How can a small helical protein hold a surface where positive side chains, an acidic one, bare backbone and a few greasy patches sit side by side? Each charge needs a partner, and each greasy patch needs a side chain of the right size. The target is transcription initiation factor TFIID subunit 9/adenylate kinase from Phaseoleae, and the binder is a 67-residue minibinder. The structures are modelled, and each effect comes from comparing a structure prediction model's interface scores; nothing here is measured.

Target sequence: MFIRSLQRTKLQCLKLRGFASVTPQEVLKPGDVFRKARAFTEEDVLQYAKVSFDSNPLHTESAAAKDVGFEGPLVHGMLVASLFPHIISSRFPGAVYVSQNLNFKFPVYIGDQIIAEVQATNVRANRNRYLAKFKTRCLKNGELIVIDGEAVALLPTLTVEQEQHEEP

Starting binder: QTELERMEEQIFRLYAQVQEAKPRAETDPEAAEELRRLRRELRELTKVFFPRQRAARAAQSSSSSAQ

Computed backbone of the complex, before any changes:
């Protein structure tokens, strides 16, 4: 869909530059790991609640969270998981996120120090694109896995060179 | 490369070293001491990093409204 419109312009650039000059093994290979460190704030939660319409009081009201046995307001699990597409799109601008499965194992509280991890497990090149599968997980405070799952993304070709070598 | 980006890369290096040391620390007192040192270093660096990251994000929100 929107991949097709983006592809027409970039496909001609890649064909002129020789697509095989940047192989999947040089850009992304199985085992490669990308990470992002983040701690979510009360403000982040409020903004997410606004944009998503998820105003569950467990995320915004300390008393509501404590009444059901939590330590305080929870960060939305989907907000924490949004770090995965952030990592992928930052490394591969123009990536198309195809699928994601998620397992929410433990609560994440405001202020928890999160390391999000995305590890390539399979990369298949075709003429103009790469289909990549990633193992995705978030750890809190460096040790406890709070989210795990898998992502599939369609990566643009020559991500490093597309940004630097847009020749007419 | 910003100083914040360098700190984040160091956090990831320390994290990887912690993961490598953890299984060895179960049977090796030198590895156990190394693990304690790495955890202390990681904690000290994250203590500085996360408040700075928060402040940098706040400054970008107010000044980079050129969308």
């Amino acid at each position: 869909m929107f991949i097709r419109s983006l592809q027409r312009t970039k496909l001609q650039c890649l064909k002129l530059r020789g697509f095989a000059s940047v192989t999947p093994q040089e850009v992304l290979k199985p085992g490669d790991v990308f990470r992002k460190a983040r701690a979510f704030t009360e403000e982040d939660v409020l903004q997410y609640a606004k944009v998503s319409f998820d105003s569950n009081p467990l995320h915004t009201e300390s008393a509501a969270a404590k009444d059901v046995g939590f330590e305080g307001p929870l960060v939305h699990g989907m907000l924490v998981a949004s770090l995965f597409p952030h990592i992928i799109s930052s490394r591969f601008p123009g990536a198309v996120y195809v699928s994601q499965n998620l397992n929410f194992k433990f609560p994440v509280y405001i202020g928890d120090q999160i390391i999000a991890e995305v590890q390539a497990t399979n990369v298949r090149a075709n003429r103009n694109r790469y289909l990549a599968k990633f193992k995705t997980r978030c750890l809190k405070n460096g040790e406890l896995i709070v989210i795990d799952g898998e992502a599939v993304a369609l990566l643009p070709t020559l991500t490093v060179e597309q940004e630097q070598h847009e020749e007419p | 490369q910003t100083e914040l980006e360098r700190m984040e890369e160091q956090i990831f290096r320390l994290y990887a070293q912690v993961q490598e040391a953890k299984p060895r620390a179960e049977t090796d007192p030198e590895a156990a001491e190394e693990l304690r040192r790495l955890r202390r270093e990681l904690r000290e660096l994250t203590k500085v990093f996360f408040p700075r990251q928060r402040a940098a994000r706040a400054a970008q929100s107010s000044s980079s409204s050129a969308q």

The target's site includes strand residues R35, K36, A37, R38, I115 and E143's neighbor I145, with loop residues T41, Q113 and G142 nearby. Two binder helices face it. Each trial below changes the baseline, the best design so far, which at first is the starting binder.

## Trial 1: F50L and R54Q

What happens when two helix 2 residues lose their ring and their charge? In the binder, F50 packs against the target's A37, R38, A39 and Q113, while R54 lies against T41. F50L shortens a broad aromatic side chain, and R54Q removes a positive charge.

The pair is predicted to bind more weakly, so the baseline stays. The new pose is too uncertain to read contacts from. Leucine probably covers less of the A37–A39 strand than phenylalanine, but the two edits cannot be separated.

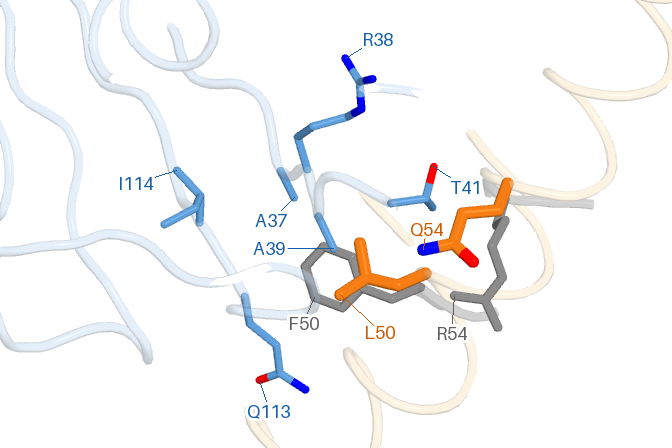
F50L and R54Q near the target's A37, R38, A39, T41 and Q113, with old side chains gray, new ones orange and target residues blue. Only one of the repeated predictions is pictured each time, with dashes for its possible hydrogen bonds; only those that persist from model to model count as bonds in the text.

## Trial 2: Q53L and R54Y

Can greasier side chains serve on this face of helix 2? The binder's Q53 hydrogen-bonds to the backbone of the target's A37, and R54 again rests on T41. Q53L gives up the polar group; R54Y swaps charge for an aromatic ring.

This double edit is disfavored by the calculation, and the baseline is unchanged. No reliable new pose emerges. Leucine's side chain cannot hydrogen-bond to A37, which may explain part of the loss, though R54Y could share the blame.

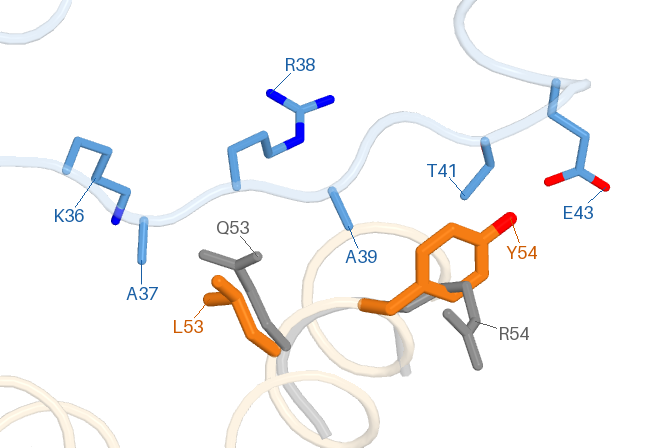
Q53L and R54Y laid onto the earlier design's pose, beside the target's K36, A37, R38 and T41.

## Trial 3: E8R and F49L

What if a binder acid facing a target lysine becomes a base? On helix 1, E8 forms a salt bridge with the target's K36, hydrogen-bonds to A37's backbone and packs on A37. On helix 2, F49 also packs on A37. E8R reverses the charge, and F49L trades a ring for a smaller side chain.

The result is expected to be a much weaker binder, and it is set aside. Its contacts cannot be modelled with confidence. Arginine would put like charge near K36, a likely penalty, but F49L changes at the same time.

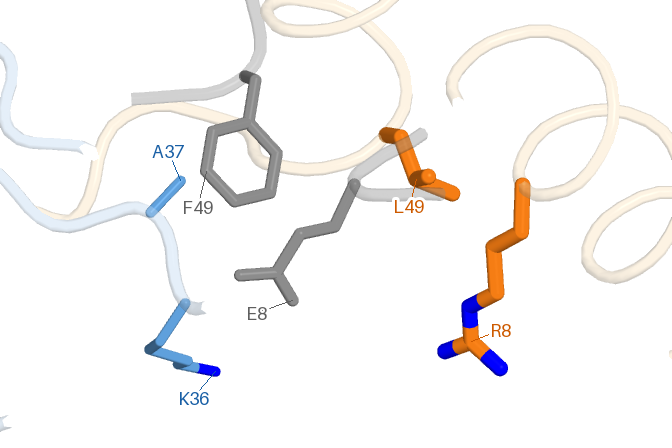
E8R and F49L laid onto the earlier design's pose, facing the target's K36 and A37.

## Trial 4: F12S

How much does the ring at position 12 matter? F12, on helix 1, packs against the target's R35, K36 and A37. F12S replaces it with a small polar side chain.

The calculation sees essentially no difference, so the edit is not carried forward. S12 hydrogen-bonds to R35 and still packs on it, while E8 loses its packing on A37. The new polar contact may offset the lost ring contact.

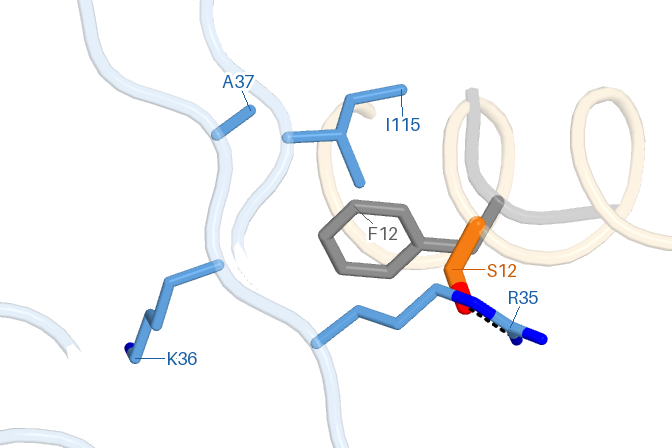
F12S beside the target's R35, K36, A37 and I115.

## Trial 5: F12W and F49V

Would a larger ring at position 12 work alongside a smaller side chain at 49? F12 covers the target's R35, K36 and A37, and F49 covers A37. F12W adds bulk; F49V takes it away and removes the aromatic ring.

The pair is predicted to bind far more weakly, and the baseline holds. The new arrangement is not clear enough to interpret. A size mismatch at either position is plausible, but this trial cannot say which one matters.

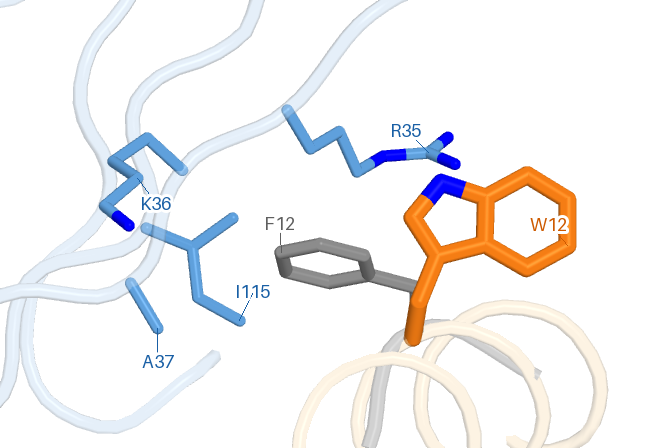
F12W laid onto the earlier design's pose, near the target's R35, K36, A37 and I115.

## Trial 6: R39Y and F50I

Can helix 2 do without a positive charge at 39 and a ring at 50? R39 forms a salt bridge with the target's E143, and F50 packs on A37, R38, A39 and Q113. R39Y removes the charge, while F50I puts a branched, non-aromatic side chain in place of the ring.

The design is strongly disfavored by the calculation and is dropped. No trustworthy pose shows what replaces the old contacts. Losing the charge opposite E143 is a likely cost, with F50I a possible contributor.

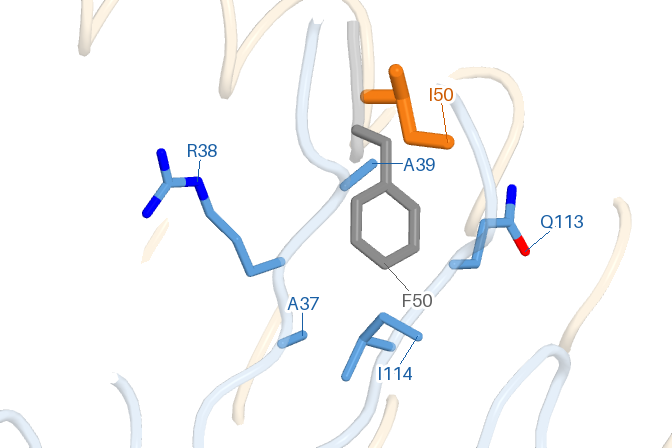
F50I laid onto the earlier design's pose, near the target's A37, R38, A39 and Q113.

## Trial 7: K22R and R54L

Does it matter which base sits at 22, or whether 54 is charged? The binder's K22 makes a salt bridge with the target's E143, and R54 packs on T41. K22R keeps the positive charge; R54L removes one.

Predicted binding is about level with the baseline, which stays in place. R22 has no lasting contact with the target, while L54 still packs on T41. That retained packing may help keep the pair even, though opposing effects could also cancel.

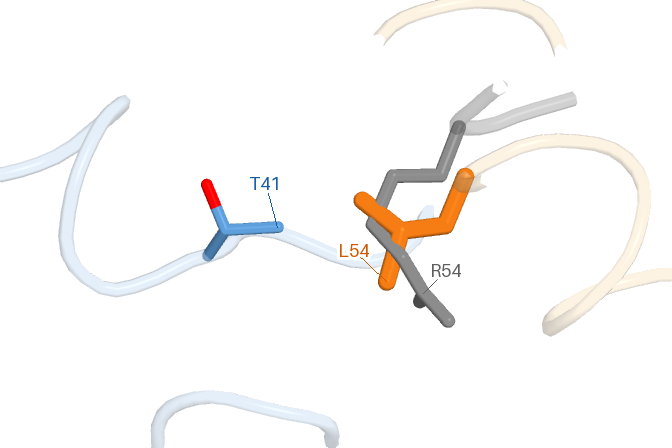
R54L beside the target's T41.

## Trial 8: F49M

What does position 49 do when it is changed alone? F49 packs on the target's A37. F49M keeps a sizable greasy side chain but loses the aromatic ring.

This single edit is predicted to bind much more weakly, so F49 remains. The pose is too uncertain to show where M49 goes. Greasiness alone seems insufficient here; the ring's shape probably matters.

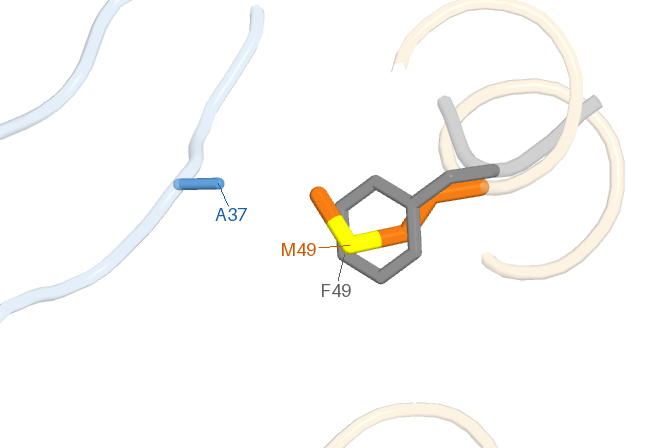
F49M laid onto the earlier design's pose, next to the target's A37.

## Trial 9: Y15S

What if a large ring in the middle of helix 1 becomes a very small side chain? Y15 packs on the target's R35, I115 and L139. Y15S removes most of that bulk and keeps a hydroxyl group.

The variant is expected to be a far stronger binder, and it becomes the new baseline. S15 hydrogen-bonds to the backbone of G142 and packs on that residue. Elsewhere, I11 gains packing on I115, while V18 and K22 gain it on E143. The smaller side chain probably lets its neighbors fit closer.

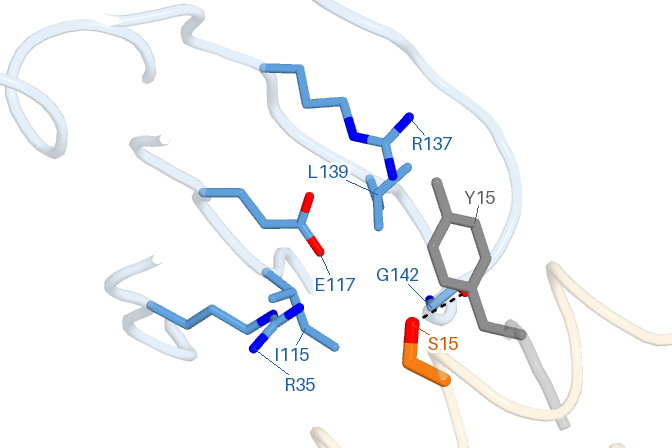
Y15S with the target's R35, I115, L139 and G142.

## Trial 10: R39K

If position 39 keeps its positive charge, is the kind of base important? In the new baseline, R39 still forms a salt bridge with the target's E143. R39K exchanges one base for another.

The edit is strongly disfavored by the calculation, and R39 stays. Yet K39 keeps the salt bridge and also packs on E143. K22 and Q19 gain hydrogen bonds to E143's backbone, while Q19 loses one to R137. These contacts do not explain so large a drop; they show only that matching the charge is not enough.

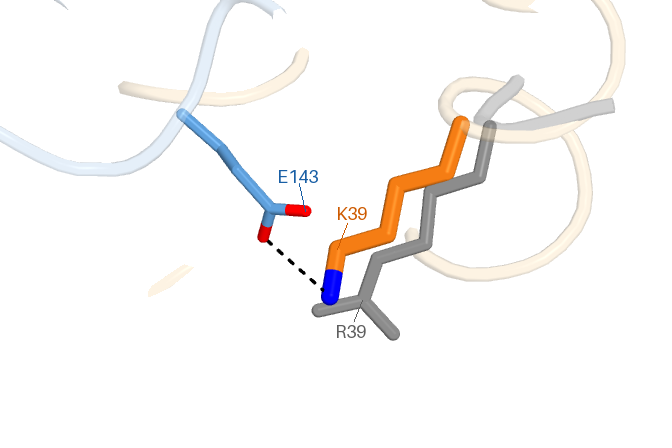
R39K facing the target's E143.

## Trial 11: V18I and Q19M

Can more greasy surface help beside a charged target residue? V18 packs on the target's E143, and Q19 hydrogen-bonds to R137. V18I adds a little bulk, and Q19M replaces a polar side chain with a greasy one.

Together they are predicted to bind more tightly, and both enter the baseline. I18 and M19 each pack on E143. K22 gains a hydrogen bond to E143's backbone, and T46 gains packing on Q113. Added nonpolar contact is the likely benefit, but the credit belongs to the pair.

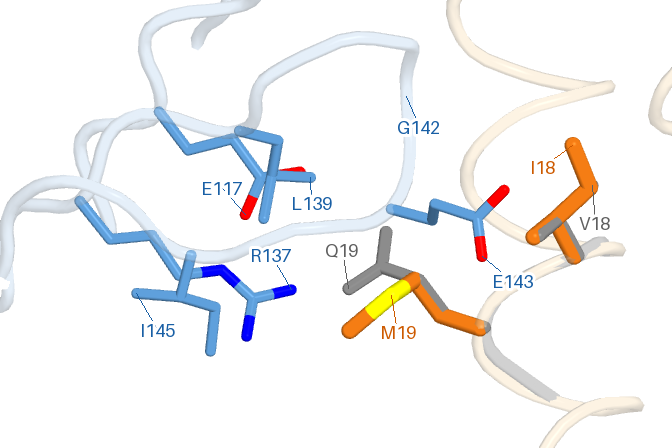
V18I and Q19M near the target's R137, L139, G142 and E143.

## Trial 12: L42F

Is there room for a ring at position 42? On helix 2, L42 only grazes the target's N141 and G142. L42F offers a larger, aromatic surface.

The calculation rates the two designs about equal, so L42 stays. F42 does pack on I115, N141 and G142. The extra contact brings no clear predicted gain, and the contacts alone do not show what offsets it.

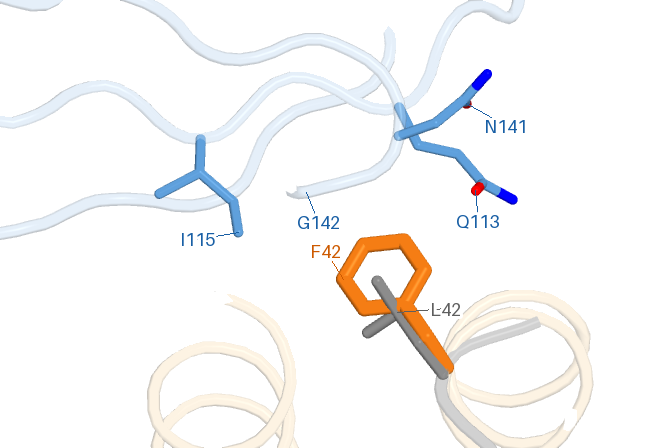
L42F among the target's Q113, I115, N141 and G142.

## Trial 13: Q53Y and R57W

What follows when two polar positions on helix 2 turn aromatic? Q53 hydrogen-bonds to A37's backbone. R57 packs on the target's R38 despite their like charges. Q53Y and R57W bring in two large rings.

The double edit is expected to be a far weaker binder, and neither change is kept. Y53 packs on K36 instead, and W57 finds no stable target contact. Loss of Q53's hydrogen bond is a likely factor, though R57W is not tested alone.

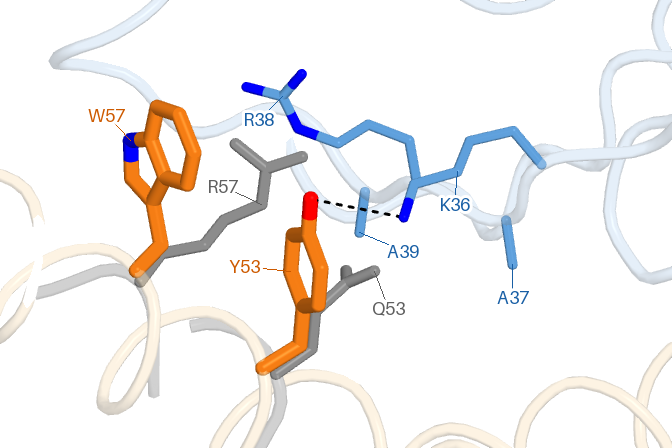
Q53Y and R57W near the target's K36, A37, R38 and A39.

## Trial 14: S15D

Can position 15 carry a negative charge? S15 hydrogen-bonds to G142's backbone and packs on that residue. S15D stays fairly small but becomes acidic.

The calculation turns heavily against it, and S15 remains. D15 packs on I115 and G142 without the hydrogen bond, and K22 loses its own to E143's backbone. A negative charge in a region that includes the target's acidic E143 is probably unwelcome.

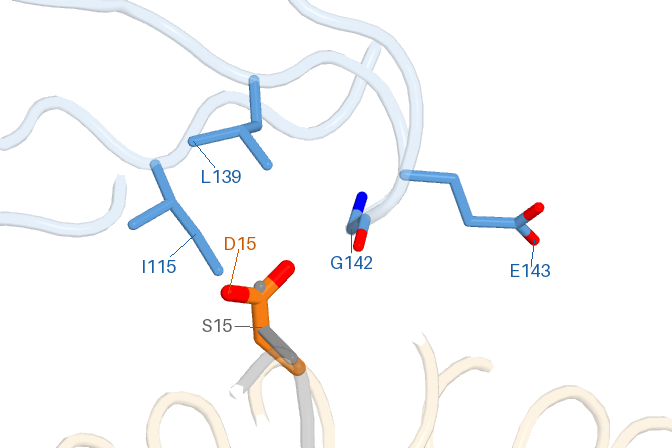
S15D near the target's I115, L139, G142 and E143.

## Trial 15: F12L

Does position 12 need a ring, or only something greasy? In the current baseline, F12 packs on the target's R35, K36, A37 and I115. F12L keeps the nonpolar character with less surface.

It is predicted to bind more weakly, so F12 stays. L12 still reaches R35 and I115 but not K36 or A37, and I11 loses its packing on I115. Reduced coverage is the likely reason.

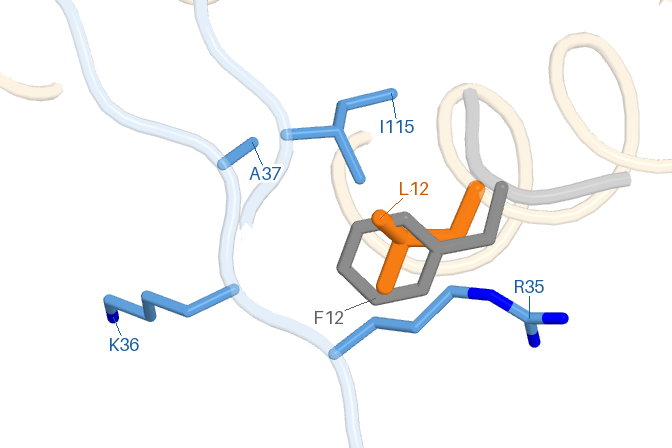
F12L beside the target's R35, K36, A37 and I115.

## Trial 16: K22Y

Can an aromatic residue stand in for the lysine at 22? K22 forms a salt bridge with the target's E143, hydrogen-bonds to its backbone and packs on it. K22Y removes the positive charge.

The variant is predicted to be a much weaker binder and is not kept. Its pose is unclear, but an uncharged tyrosine cannot make a salt bridge with E143, which is the probable cost.

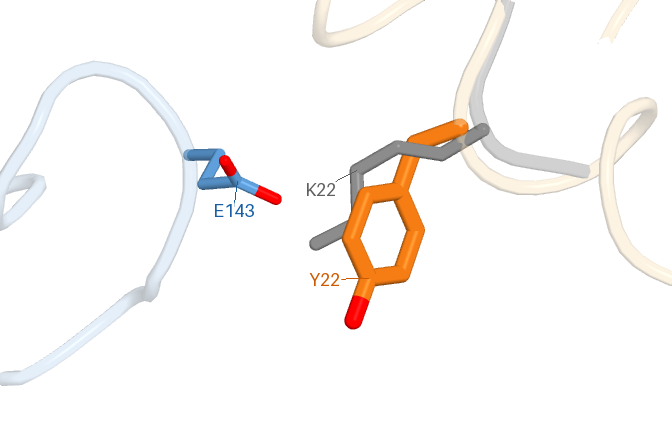
K22Y laid onto the earlier design's pose, facing the target's E143.

## Trial 17: L42K

What if position 42 becomes charged instead of greasy? L42 makes only light contact with N141 and G142. L42K introduces a long, positive side chain.

This edit is strongly disfavored by the calculation, leaving L42 in place. K42 settles on no target residue. Since so little direct contact is lost, the size of the drop is not fully explained; the swap from greasy to charged is a plausible cause.

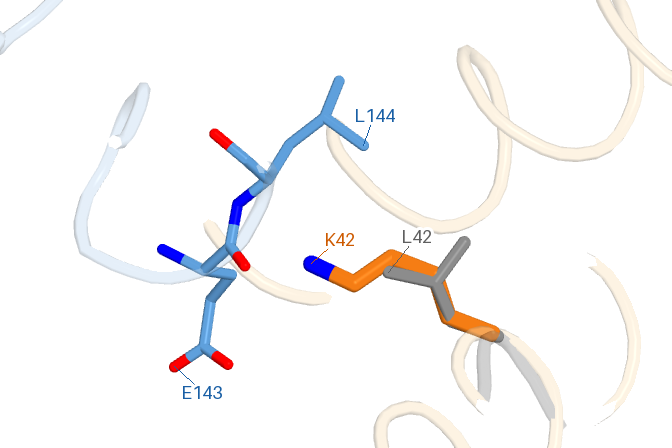
L42K near the target's E143 and L144, with the old binder laid onto the new pose.

## Trial 18: E8N and K22R

Can E8 lose its charge while position 22 keeps one? E8 pairs with K36 and hydrogen-bonds to A37's backbone, while K22 holds E143. E8N is polar but neutral; K22R remains positive.

Predicted binding falls sharply, and the baseline is retained. N8 only brushes A37, whereas R22 keeps the salt bridge, hydrogen bond and packing at E143. That points toward the lost E8–K36 charge pair, without proving it.

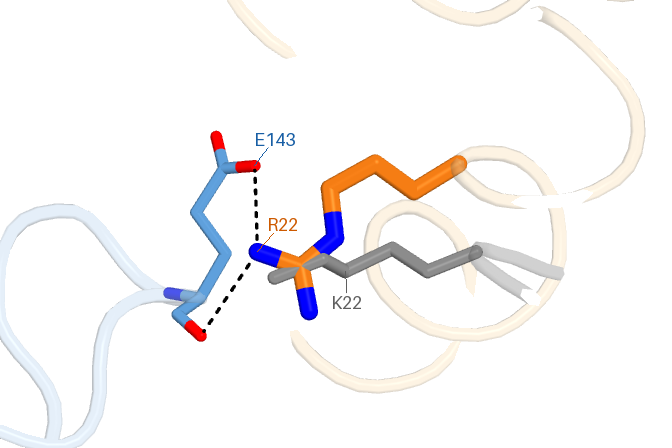
K22R facing the target's E143.

## Trial 19: I18M and R54W

Will a flexible side chain at 18 and a large ring at 54 serve as well? I18 packs on the target's E143, and R54 on T41. I18M changes the greasy shape, and R54W replaces a base with a bulky aromatic.

The combination is expected to be a weaker binder, so neither edit enters the baseline. M18 still packs on E143, but W54 makes only slight contact with T41. Poorer packing at 54 may contribute, though the edits remain unseparated.

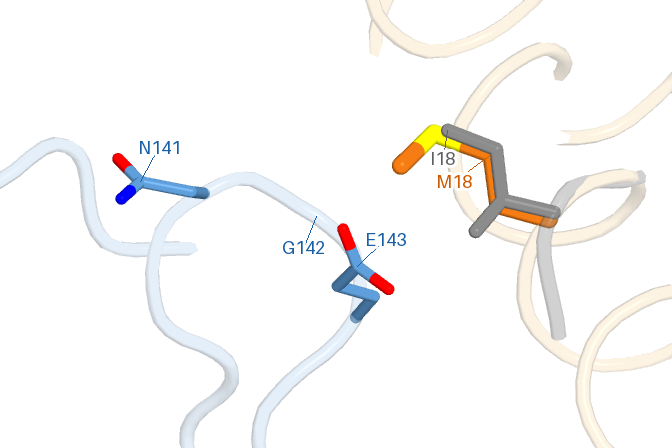
I18M near the target's N141, G142 and E143.

## The overall best

Which design finishes ahead? It is the one carrying Y15S, V18I and Q19M, predicted to bind far more tightly than the starting binder.

Final binder: QTELERMEEQIFRLSAQIMEAKPRAETDPEAAEELRRLRRELRELTKVFFPRQRAARAAQSSSSSAQ

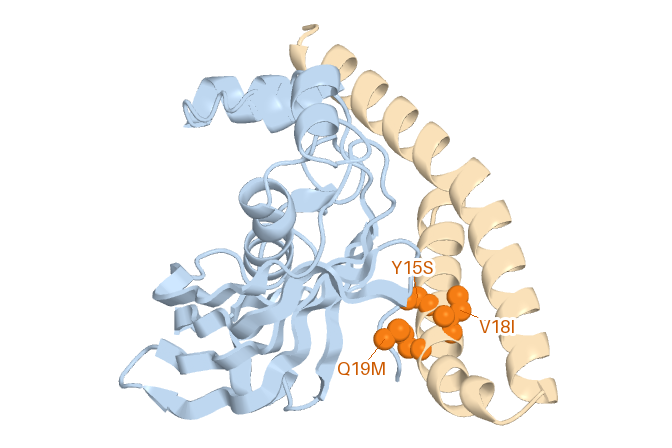
The whole final complex, with the target pale blue, the binder pale orange and the side chains that differ from the start as orange spheres.

## What this target wants

What do the predictions favor in a binder for this site? They favor charges that match. Positions 22 and 39 face E143 and need a base: tyrosine fails at 22, where arginine's effect is unsettled, and even lysine is poor at 39. An acid at 8 suits K36; both replacements do badly, though always beside another edit.

Position 15 favors small, uncharged serine over bulky tyrosine or acidic aspartate. Nearby, isoleucine at 18 and methionine at 19 work as a pair. Phenylalanine is clearly preferred to methionine at 49 and probably suits 50, where its replacements are tested only in pairs. At 12, phenylalanine beats leucine in the later baseline, although serine matches it in the starting one.

Position 53 probably needs a side chain that can hydrogen-bond to A37's backbone. Position 42 accepts leucine or phenylalanine but not lysine, and 54 remains unresolved. The main things to avoid are reversed or missing charges opposite K36 and E143, and bulk or negative charge at 15.